Minibinder variants against a bacterial HigA family antidote protein

The target was a bacterial addiction module antidote protein of the HigA family, the antitoxin side of a toxin–antitoxin pair.

Target sequence: MREVPYPHPGEILLEEYLKPLGLTQYRLAKAIGVPAPRIGEIVAERRSITADTGLRLSRFFGQSPEFWTGLQASYDREMTRDLMADTLAAIVPWSELSKVTPAAKAAAPRAATSGKRSSRS

Starting design, a 77-residue minibinder: SELERLERLAREIFNEAARKAREEVGPDASHDDFGDHLFINVQKLSEEREVESDDFLTVWSFVEKYAKELQAAEDAQ

Here is the predicted structure of the unmutated complex.
């Protein structure tokens, strides 16, 4: 079905909690004190789970406080990684960058270091 | 005002959605069963009428008010 490894948290809410428990969006919203449209938009994957909603869901379902916000953060990270793959590939890791400038590892550069000296070489 | 427009729209949506919800659940269903169907019908009608996402929460807040009024009238003597 879904080819990506990071489902939207709304899919998890719908498929792993609402459907198996026979719990409607309306009743969930009422139980946790949020407007029903907020649950509907989360399930439709049009709204992110905020800290506020995540804490309410975690308390209601008996999960750790970070369960839902963690799912949201994972989804956001993976979607952003896909969108900016070329940008990330262009960033040179420090481990590689530091190999190019070994003297940058020194706490103090040599006296010949800074700046304005023109090179004739 | 824009709020007054949304309130009028919410009243129209509520009247139709509530009628449909009552037809779907019957006269003796619990308030929660009615609420389940009301929400779905409001959601559908709002989409059909192209209510913007930012406005839907406001529309729902009016609908909830109307639904509470209806429940109070049904519970009262």
């Amino acid at each position: 079905m879904r080819e990506v490894p990071y489902p939207h948290p709304g899919e998890i809410l719908l498929e792993e909690y609402l459907k198996p428990l026979g719990l409607t969006q309306y009743r969930l919203a009422k139980a946790i004190g949020v407007p029903a449209p907020r649950i509907g938009e989360i399930v439709a994957e049009r709204r992110s789970i905020t800290a506020d909603t995540g804490l309410r869901l975690s308390r209601f379902f008996g999960q750790s406080p970070e369960f839902w916000t963690g799912l949201q953060a994972s989804y956001d990270r993976e979607m952003t990684r896909d969108l900016m793959a070329d940008t990330l590939a262009a960033i040179v890791p420090w481990s590689e960058l530091s190999k190019v400038t070994p003297a940058a590892k020194a706490a103090a550069p040599r006296a010949a270091t800074s700046g304005k000296r023109s090179s004739r070489s | 005002s824009e709020l007054e427009r949304l309130e009028r729209l919410a009243r129209e949506i509520f009247n139709e959605a509530a009628r449909k919800a009552r037809e779907e659940v019957g006269p003796d269903a619990s308030h929660d069963d009615f609420g389940d169907h009301l929400f779905i019908n409001v959601q559908k009608l709002s989409e059909e009428r192209e209510v913007e996402s930012d406005d839907f929460l406001t529309v729902w807040s009016f609908v909830e008010k109307y639904a509470k009024e209806l429940q109070a009238a049904e519970d009262a003597q």

The target site comprised the helical residues Gln25, Tyr26, Arg27, Lys30, Ala36, Pro37, Arg38, Gly40 and Glu41, with Thr24, Pro35 and Arg47 in loops. Each step made one replacement in the best design so far, called the template, and was compared with it. All structures and changes in binding were computed, and none was confirmed by measurement.

Step 1. Here Gly35Phe, in binder helix 2, was predicted to lower binding sharply. The glycine had only grazed target Tyr26, and with phenylalanine the binder could not be placed reliably. There may have been too little room for a ring where there had been no side chain. Gly35 stayed.

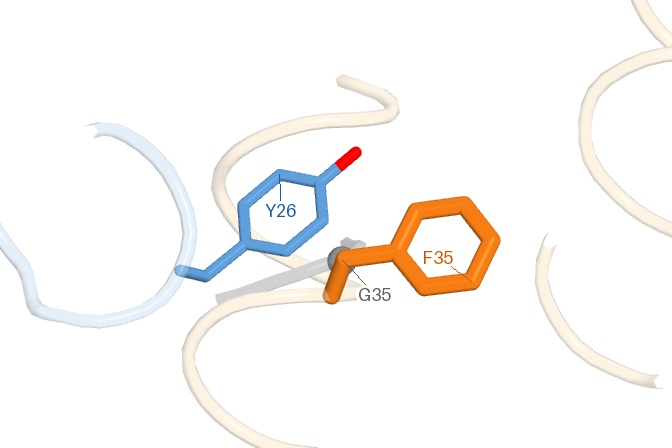
Gly35Phe beside target Tyr26, with the old residue in gray, the new one in orange and the target's in blue. Only one of the repeated predictions is pictured each time, with dashes for its possible hydrogen bonds; the discussion ignores those that don't recur across predictions.

Step 2. Leu57Glu, in binder helix 3, was computed to be favorable for binding. Leucine had rested against target Pro35 and Pro37. Glutamate kept both contacts and added salt bridges to target Arg38 and Arg47. It probably suited this spot because its methylene groups could lie against the prolines while its carboxylate reached the arginines. Glu57 entered the template.

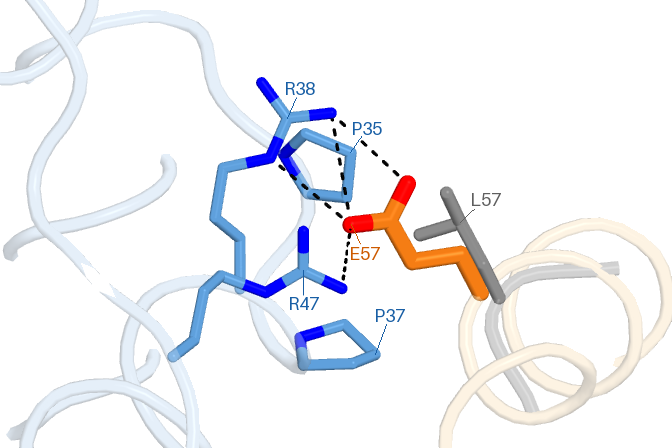
Leu57Glu with target Pro35, Pro37, Arg38 and Arg47.

Step 3. Glu57Ala in the binder was expected to lower affinity for the target. Alanine still touched target Pro37 but lost Pro35 and the salt bridges to Arg38 and Arg47. Reach and charge were removed together, so either could have contributed. The template kept Glu57.

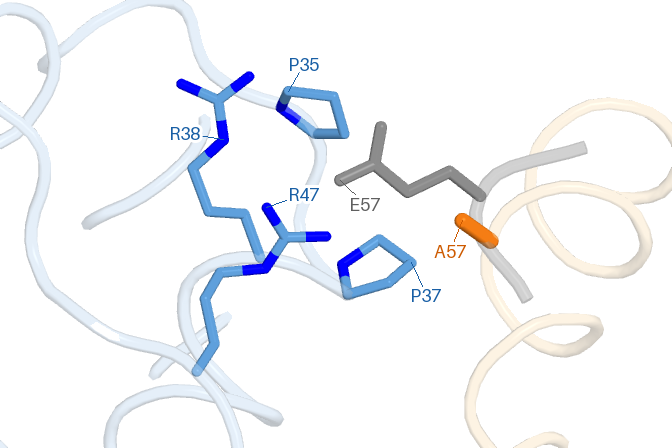
Glu57Ala with target Pro35, Pro37, Arg38 and Arg47.

Step 4. Asp32Glu, in binder helix 2, was modelled as a probable large impairment. Aspartate had formed a salt bridge with target Lys30, whereas glutamate only brushed Tyr26 and Arg27. The extra methylene may have carried the charge away from the lysine, although the contacts alone did not establish why the penalty was so large. Asp32 was retained.

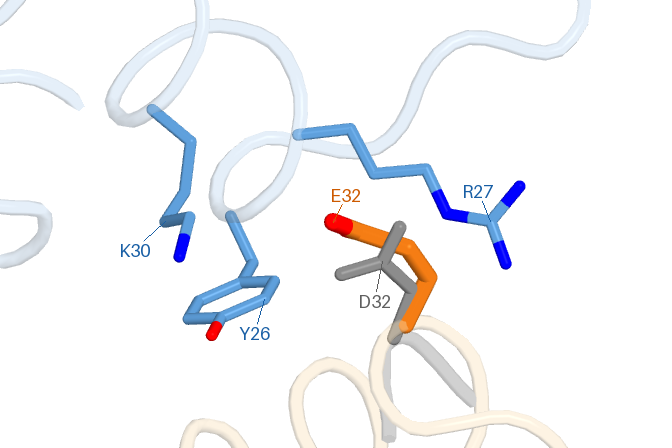
Asp32Glu near target Tyr26, Arg27 and Lys30.

Step 5. From what the model said, Phe39Asp in binder helix 2 likely diminished binding greatly. The phenyl ring had lain against target Gln25, Tyr26, Ala36 and Pro37, and the variant gave no dependable complex. A short, charged side chain was presumably a poor substitute on this largely nonpolar patch, where it would shed water without gaining a charged partner. Phe39 stayed.

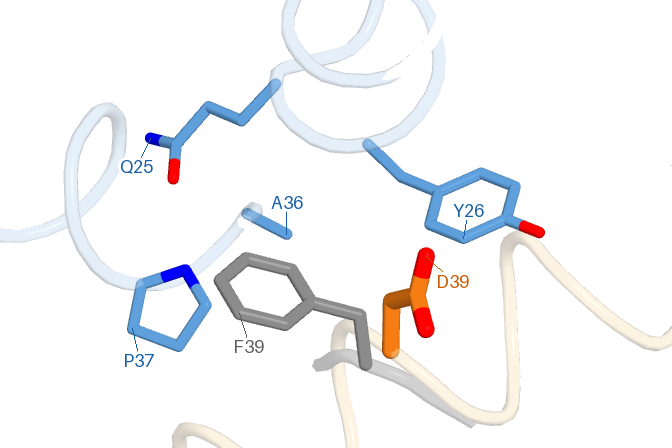
Phe39Asp laid onto the earlier design's pose, with target Gln25, Tyr26, Ala36 and Pro37.

Step 6. Here Asp32Phe was predicted to lower binding severely. The salt bridge to target Lys30 gave way to packing against Arg27. Elsewhere, binder Asp36 lost its packing on target Arg27, and binder Phe39 lost target Tyr26, which suggested that the bulky ring disturbed its neighbors. The template was unchanged.

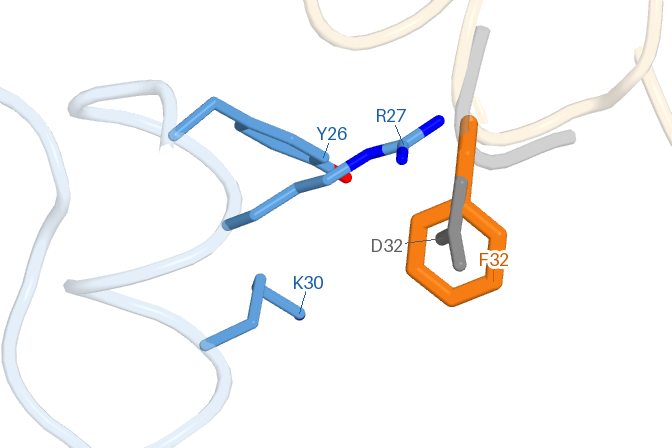
Asp32Phe near target Tyr26, Arg27 and Lys30.

Step 7. Ala67Leu, in binder helix 3, was favorable for predicted binding. Alanine had made no consistent contact with the target, and leucine just reached target Tyr26. The larger nonpolar side chain might have filled space at the interface edge or steadied the binder's helices, but so faint a contact did not explain the gain. Leu67 was carried forward with Glu57.

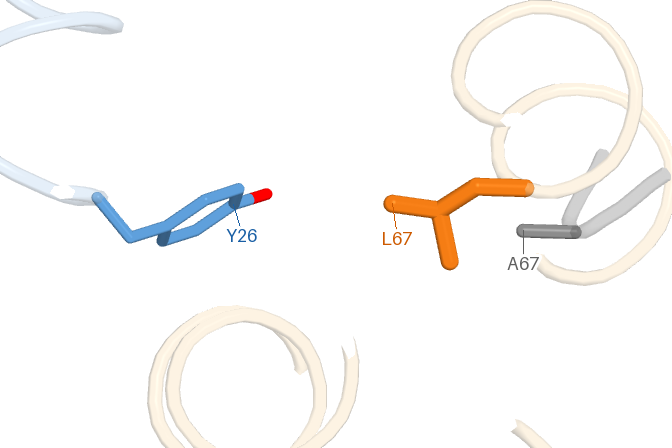
Ala67Leu beside target Tyr26.

Step 8. Trp60Tyr in binder helix 3 was expected to lower affinity for the target greatly. Tryptophan had spanned target Tyr26, Pro35, Ala36 and Pro37, and with tyrosine no trustworthy binding arrangement emerged. Aromatic character alone seemed insufficient, perhaps because this patch needed the breadth of the two fused indole rings. Trp60 remained.

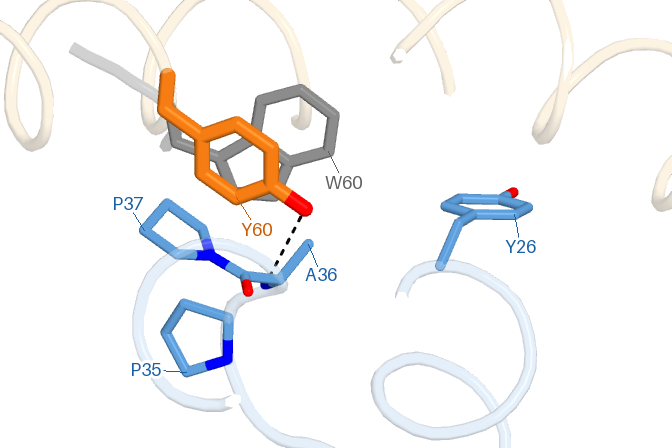
Trp60Tyr with target Tyr26, Pro35, Ala36 and Pro37.

Step 9. Trp60Arg, modelled against the target, was a probable large impairment. In place of the tryptophan's packing, arginine formed a salt bridge with target Glu41 and came close to the like charge of target Arg46. The binder shifted, bringing its Phe39 against target Gln25 and its Leu67 against Pro37. Meanwhile binder Phe56 lost target Pro37, and binder Glu57 lost Pro35 and its salt bridge to Arg38. The new contacts apparently could not repay these losses, and the replacement was dropped.

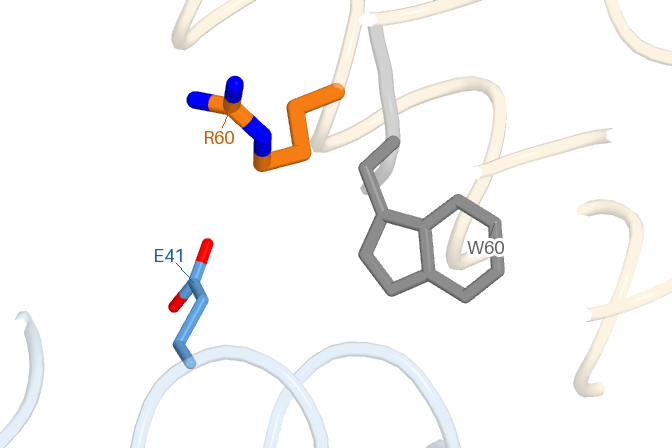
Trp60Arg with target Glu41, the old binder laid onto the new pose.

Step 10. According to the model, Asp32Tyr likely diminished binding by a wide margin. Tyrosine leaned on target Arg27 instead of pairing with Lys30, and binder Asp36 again lost its packing on Arg27. The resemblance to phenylalanine suggested that a ring here competed with Asp36 for room beside that arginine. Asp32 stayed.

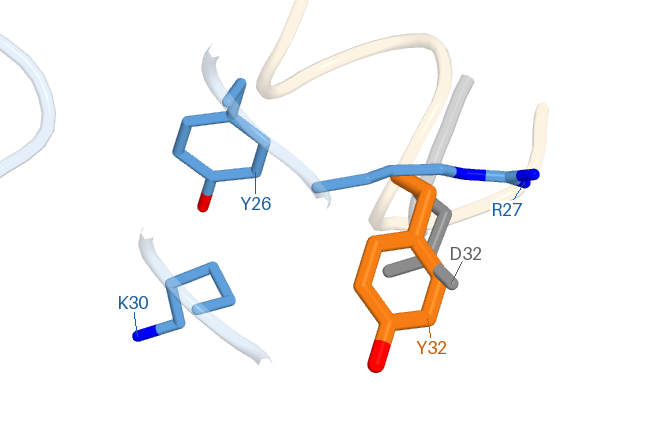
Asp32Tyr near target Tyr26, Arg27 and Lys30.

Step 11. Here Val42Phe, in binder helix 2, raised predicted binding. Valine had had no lasting contact with the target, while phenylalanine reached target Pro37. Binder Phe56 also gained packing against target Glu41. Aromatic faces often sit well against proline rings, and the longer side chain probably extended the nonpolar cluster around Pro37. Phe42 joined Glu57 and Leu67 in the template.

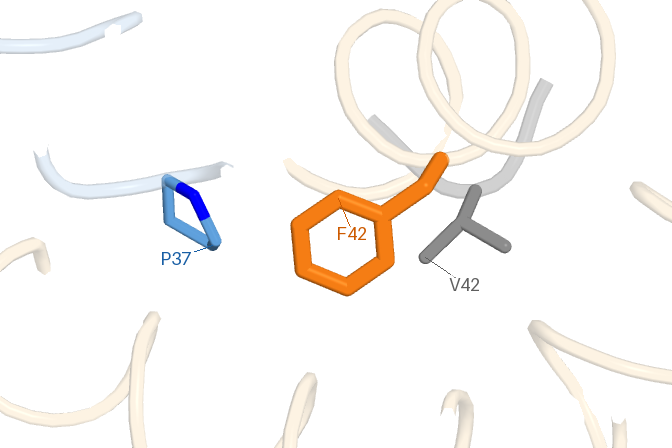
Val42Phe beside target Pro37.

Step 12. Trp60Leu was computed to be strongly unfavorable for binding. Without the indole that had covered target Tyr26, Pro35, Ala36 and Pro37, the binder's placement became uncertain. Leucine kept the position hydrophobic, so the result pointed again to a need for tryptophan's size and flat shape. Trp60 was retained.

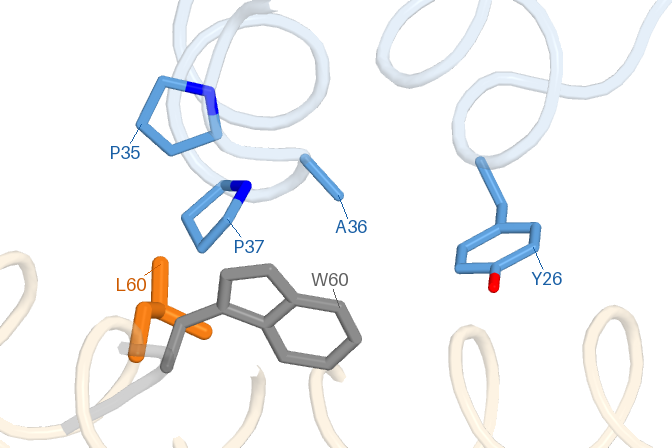
Trp60Leu laid onto the earlier design's pose, with target Tyr26, Pro35, Ala36 and Pro37.

Step 13. Glu57Phe in the binder was expected to lower affinity for the target. In this template, glutamate had packed against target Pro35 and Arg38 and paired with Arg38 and Arg47. Phenylalanine touched Pro35, Pro37, Arg38, Glu41 and Arg47 but could form no salt bridge. Binder Phe42 also lost target Pro37, and binder Phe56 lost target Glu41. Wider packing at one position seemed not to make up for the lost charge pairs and neighboring contacts. Glu57 stayed.

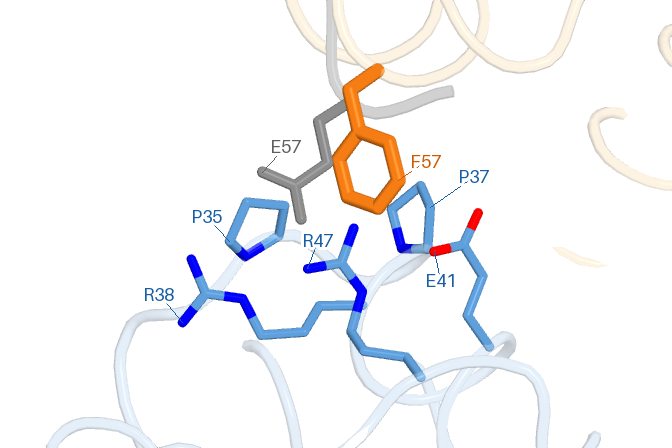
Glu57Phe with target Pro35, Pro37, Arg38, Glu41 and Arg47.

Step 14. Asp32Leu, as computed, was a probable wash. Leucine gave up the salt bridge to target Lys30 and lay against both Arg27 and Lys30, plausibly along their aliphatic stems. The charge pair therefore appeared replaceable, and leucine, unlike the aromatic rings, cost no neighboring contacts. With no clear gain, the template kept Asp32.

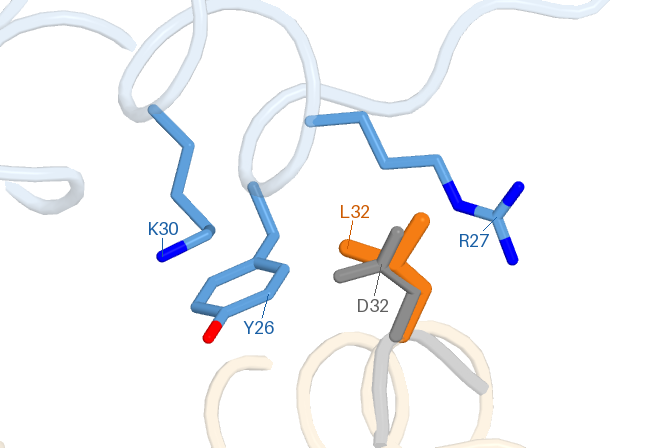
Asp32Leu near target Tyr26, Arg27 and Lys30.

Step 15. From what the model said, Phe56Trp in binder helix 3 likely had no appreciable effect on binding. Phenylalanine had contacted target Pro37 and Glu41. Tryptophan kept only Pro37, while binder Asp32 gained packing against target Arg27. Either ring seemed able to cover the proline, and Phe56 remained.

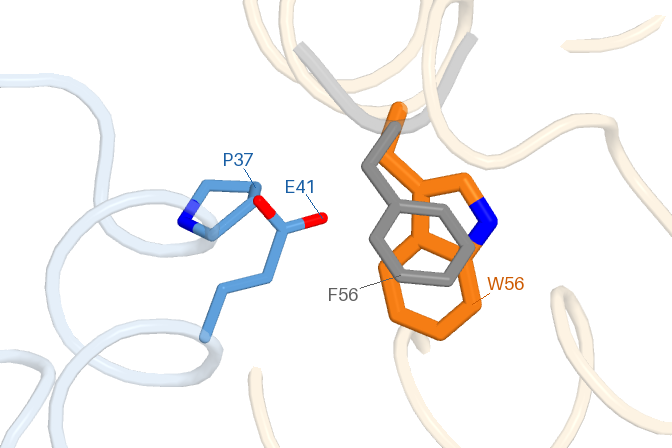
Phe56Trp with target Pro37 and Glu41.

Step 16. Here Glu57Trp was predicted to lower binding steeply. The salt bridges to target Arg38 and Arg47 disappeared, and tryptophan settled against Ala36, Pro37 and Gly40 as the binder moved. Binder Ile40 gained target Thr24, but binder Phe39 lost Ala36 and Pro37, and binder Phe42 also lost Pro37. The large indole appeared to displace the rings already serving that patch. The template was unchanged.

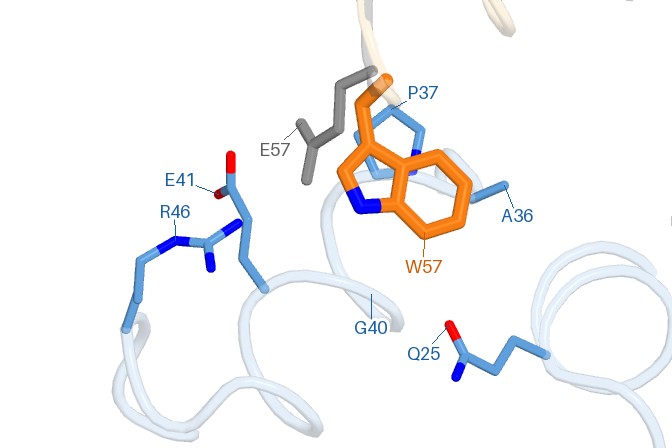
Glu57Trp with target Gln25, Ala36, Pro37, Gly40, Glu41 and Arg46, the old binder laid onto the new pose.

Step 17. Asp36Arg, in binder helix 2, was highly unfavorable for modelled binding. Aspartate had packed against target Thr24 and Arg27, with a hydrogen bond to the first and a salt bridge to the second. Arginine made neither polar interaction and rested on Thr24 and Tyr26. The binder changed position, and its Asp33 also lost a salt bridge to target Arg27. Reversing the charge beside that arginine probably turned attraction into repulsion. Asp36 stayed.

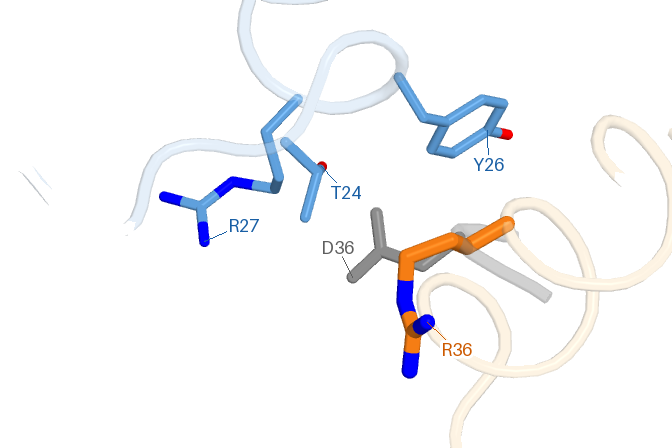
Asp36Arg with target Thr24, Tyr26 and Arg27.

Step 18. Asp32Glu, now in a binder carrying Leu67 and Phe42, was expected to leave affinity for the target about intact. As in step 4, the salt bridge to target Lys30 was lost and glutamate only skimmed Tyr26 and Arg27, so these contacts did not explain the different outcome. The later template may have tolerated the loss better, or the difference may have reflected uncertainty in the predictions. Asp32 was kept.

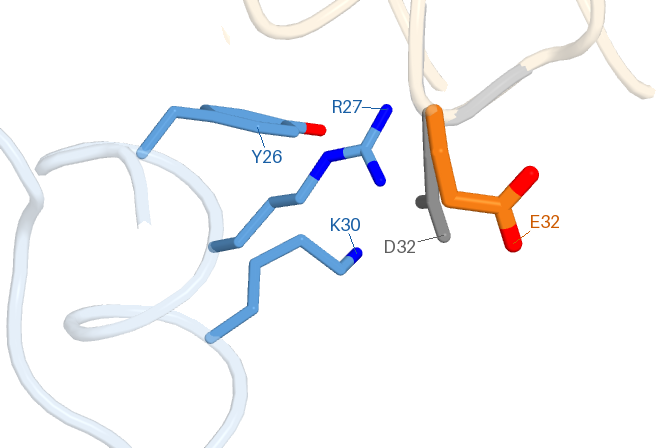
Asp32Glu near target Tyr26, Arg27 and Lys30.

The best design overall combined Val42Phe, Leu57Glu and Ala67Leu and ranked far above the starting design. Its interface was predicted with confidence and also included a hydrogen bond from binder Gln43 to target Gln25.

Final sequence: SELERLERLAREIFNEAARKAREEVGPDASHDDFGDHLFINFQKLSEEREVESDDFETVWSFVEKYLKELQAAEDAQ

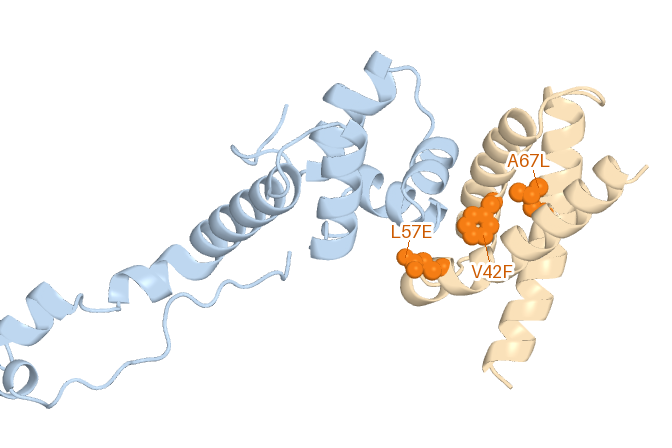
The whole final complex, with the target in pale blue, the binder in pale orange and the side chains that differ from the start as orange spheres.

Taken together, the predictions favored a binder that covered target Tyr26 and the Pro35–Ala36–Pro37 stretch with aromatic side chains. Binder Trp60 and Phe39 were central, Phe42 added contact with target Pro37, and position 56 accepted either phenylalanine or tryptophan. Leucine was preferred to alanine at binder position 67, for reasons the contacts left open.

Around this core, the predictions favored acidic binder residues facing the target's arginines: Glu57 for Arg38 and Arg47, and Asp36, accompanied by the untested Asp33, for Arg27. Binder position 32, beside target Lys30, did about equally well with aspartate or leucine and gave mixed results with glutamate. On the binder, the replacements to avoid were a bulky ring at Gly35, aromatic rings at 32 or 57, alanine at 57, a positive charge at 36, aspartate at 39, and tyrosine, leucine or arginine in place of Trp60.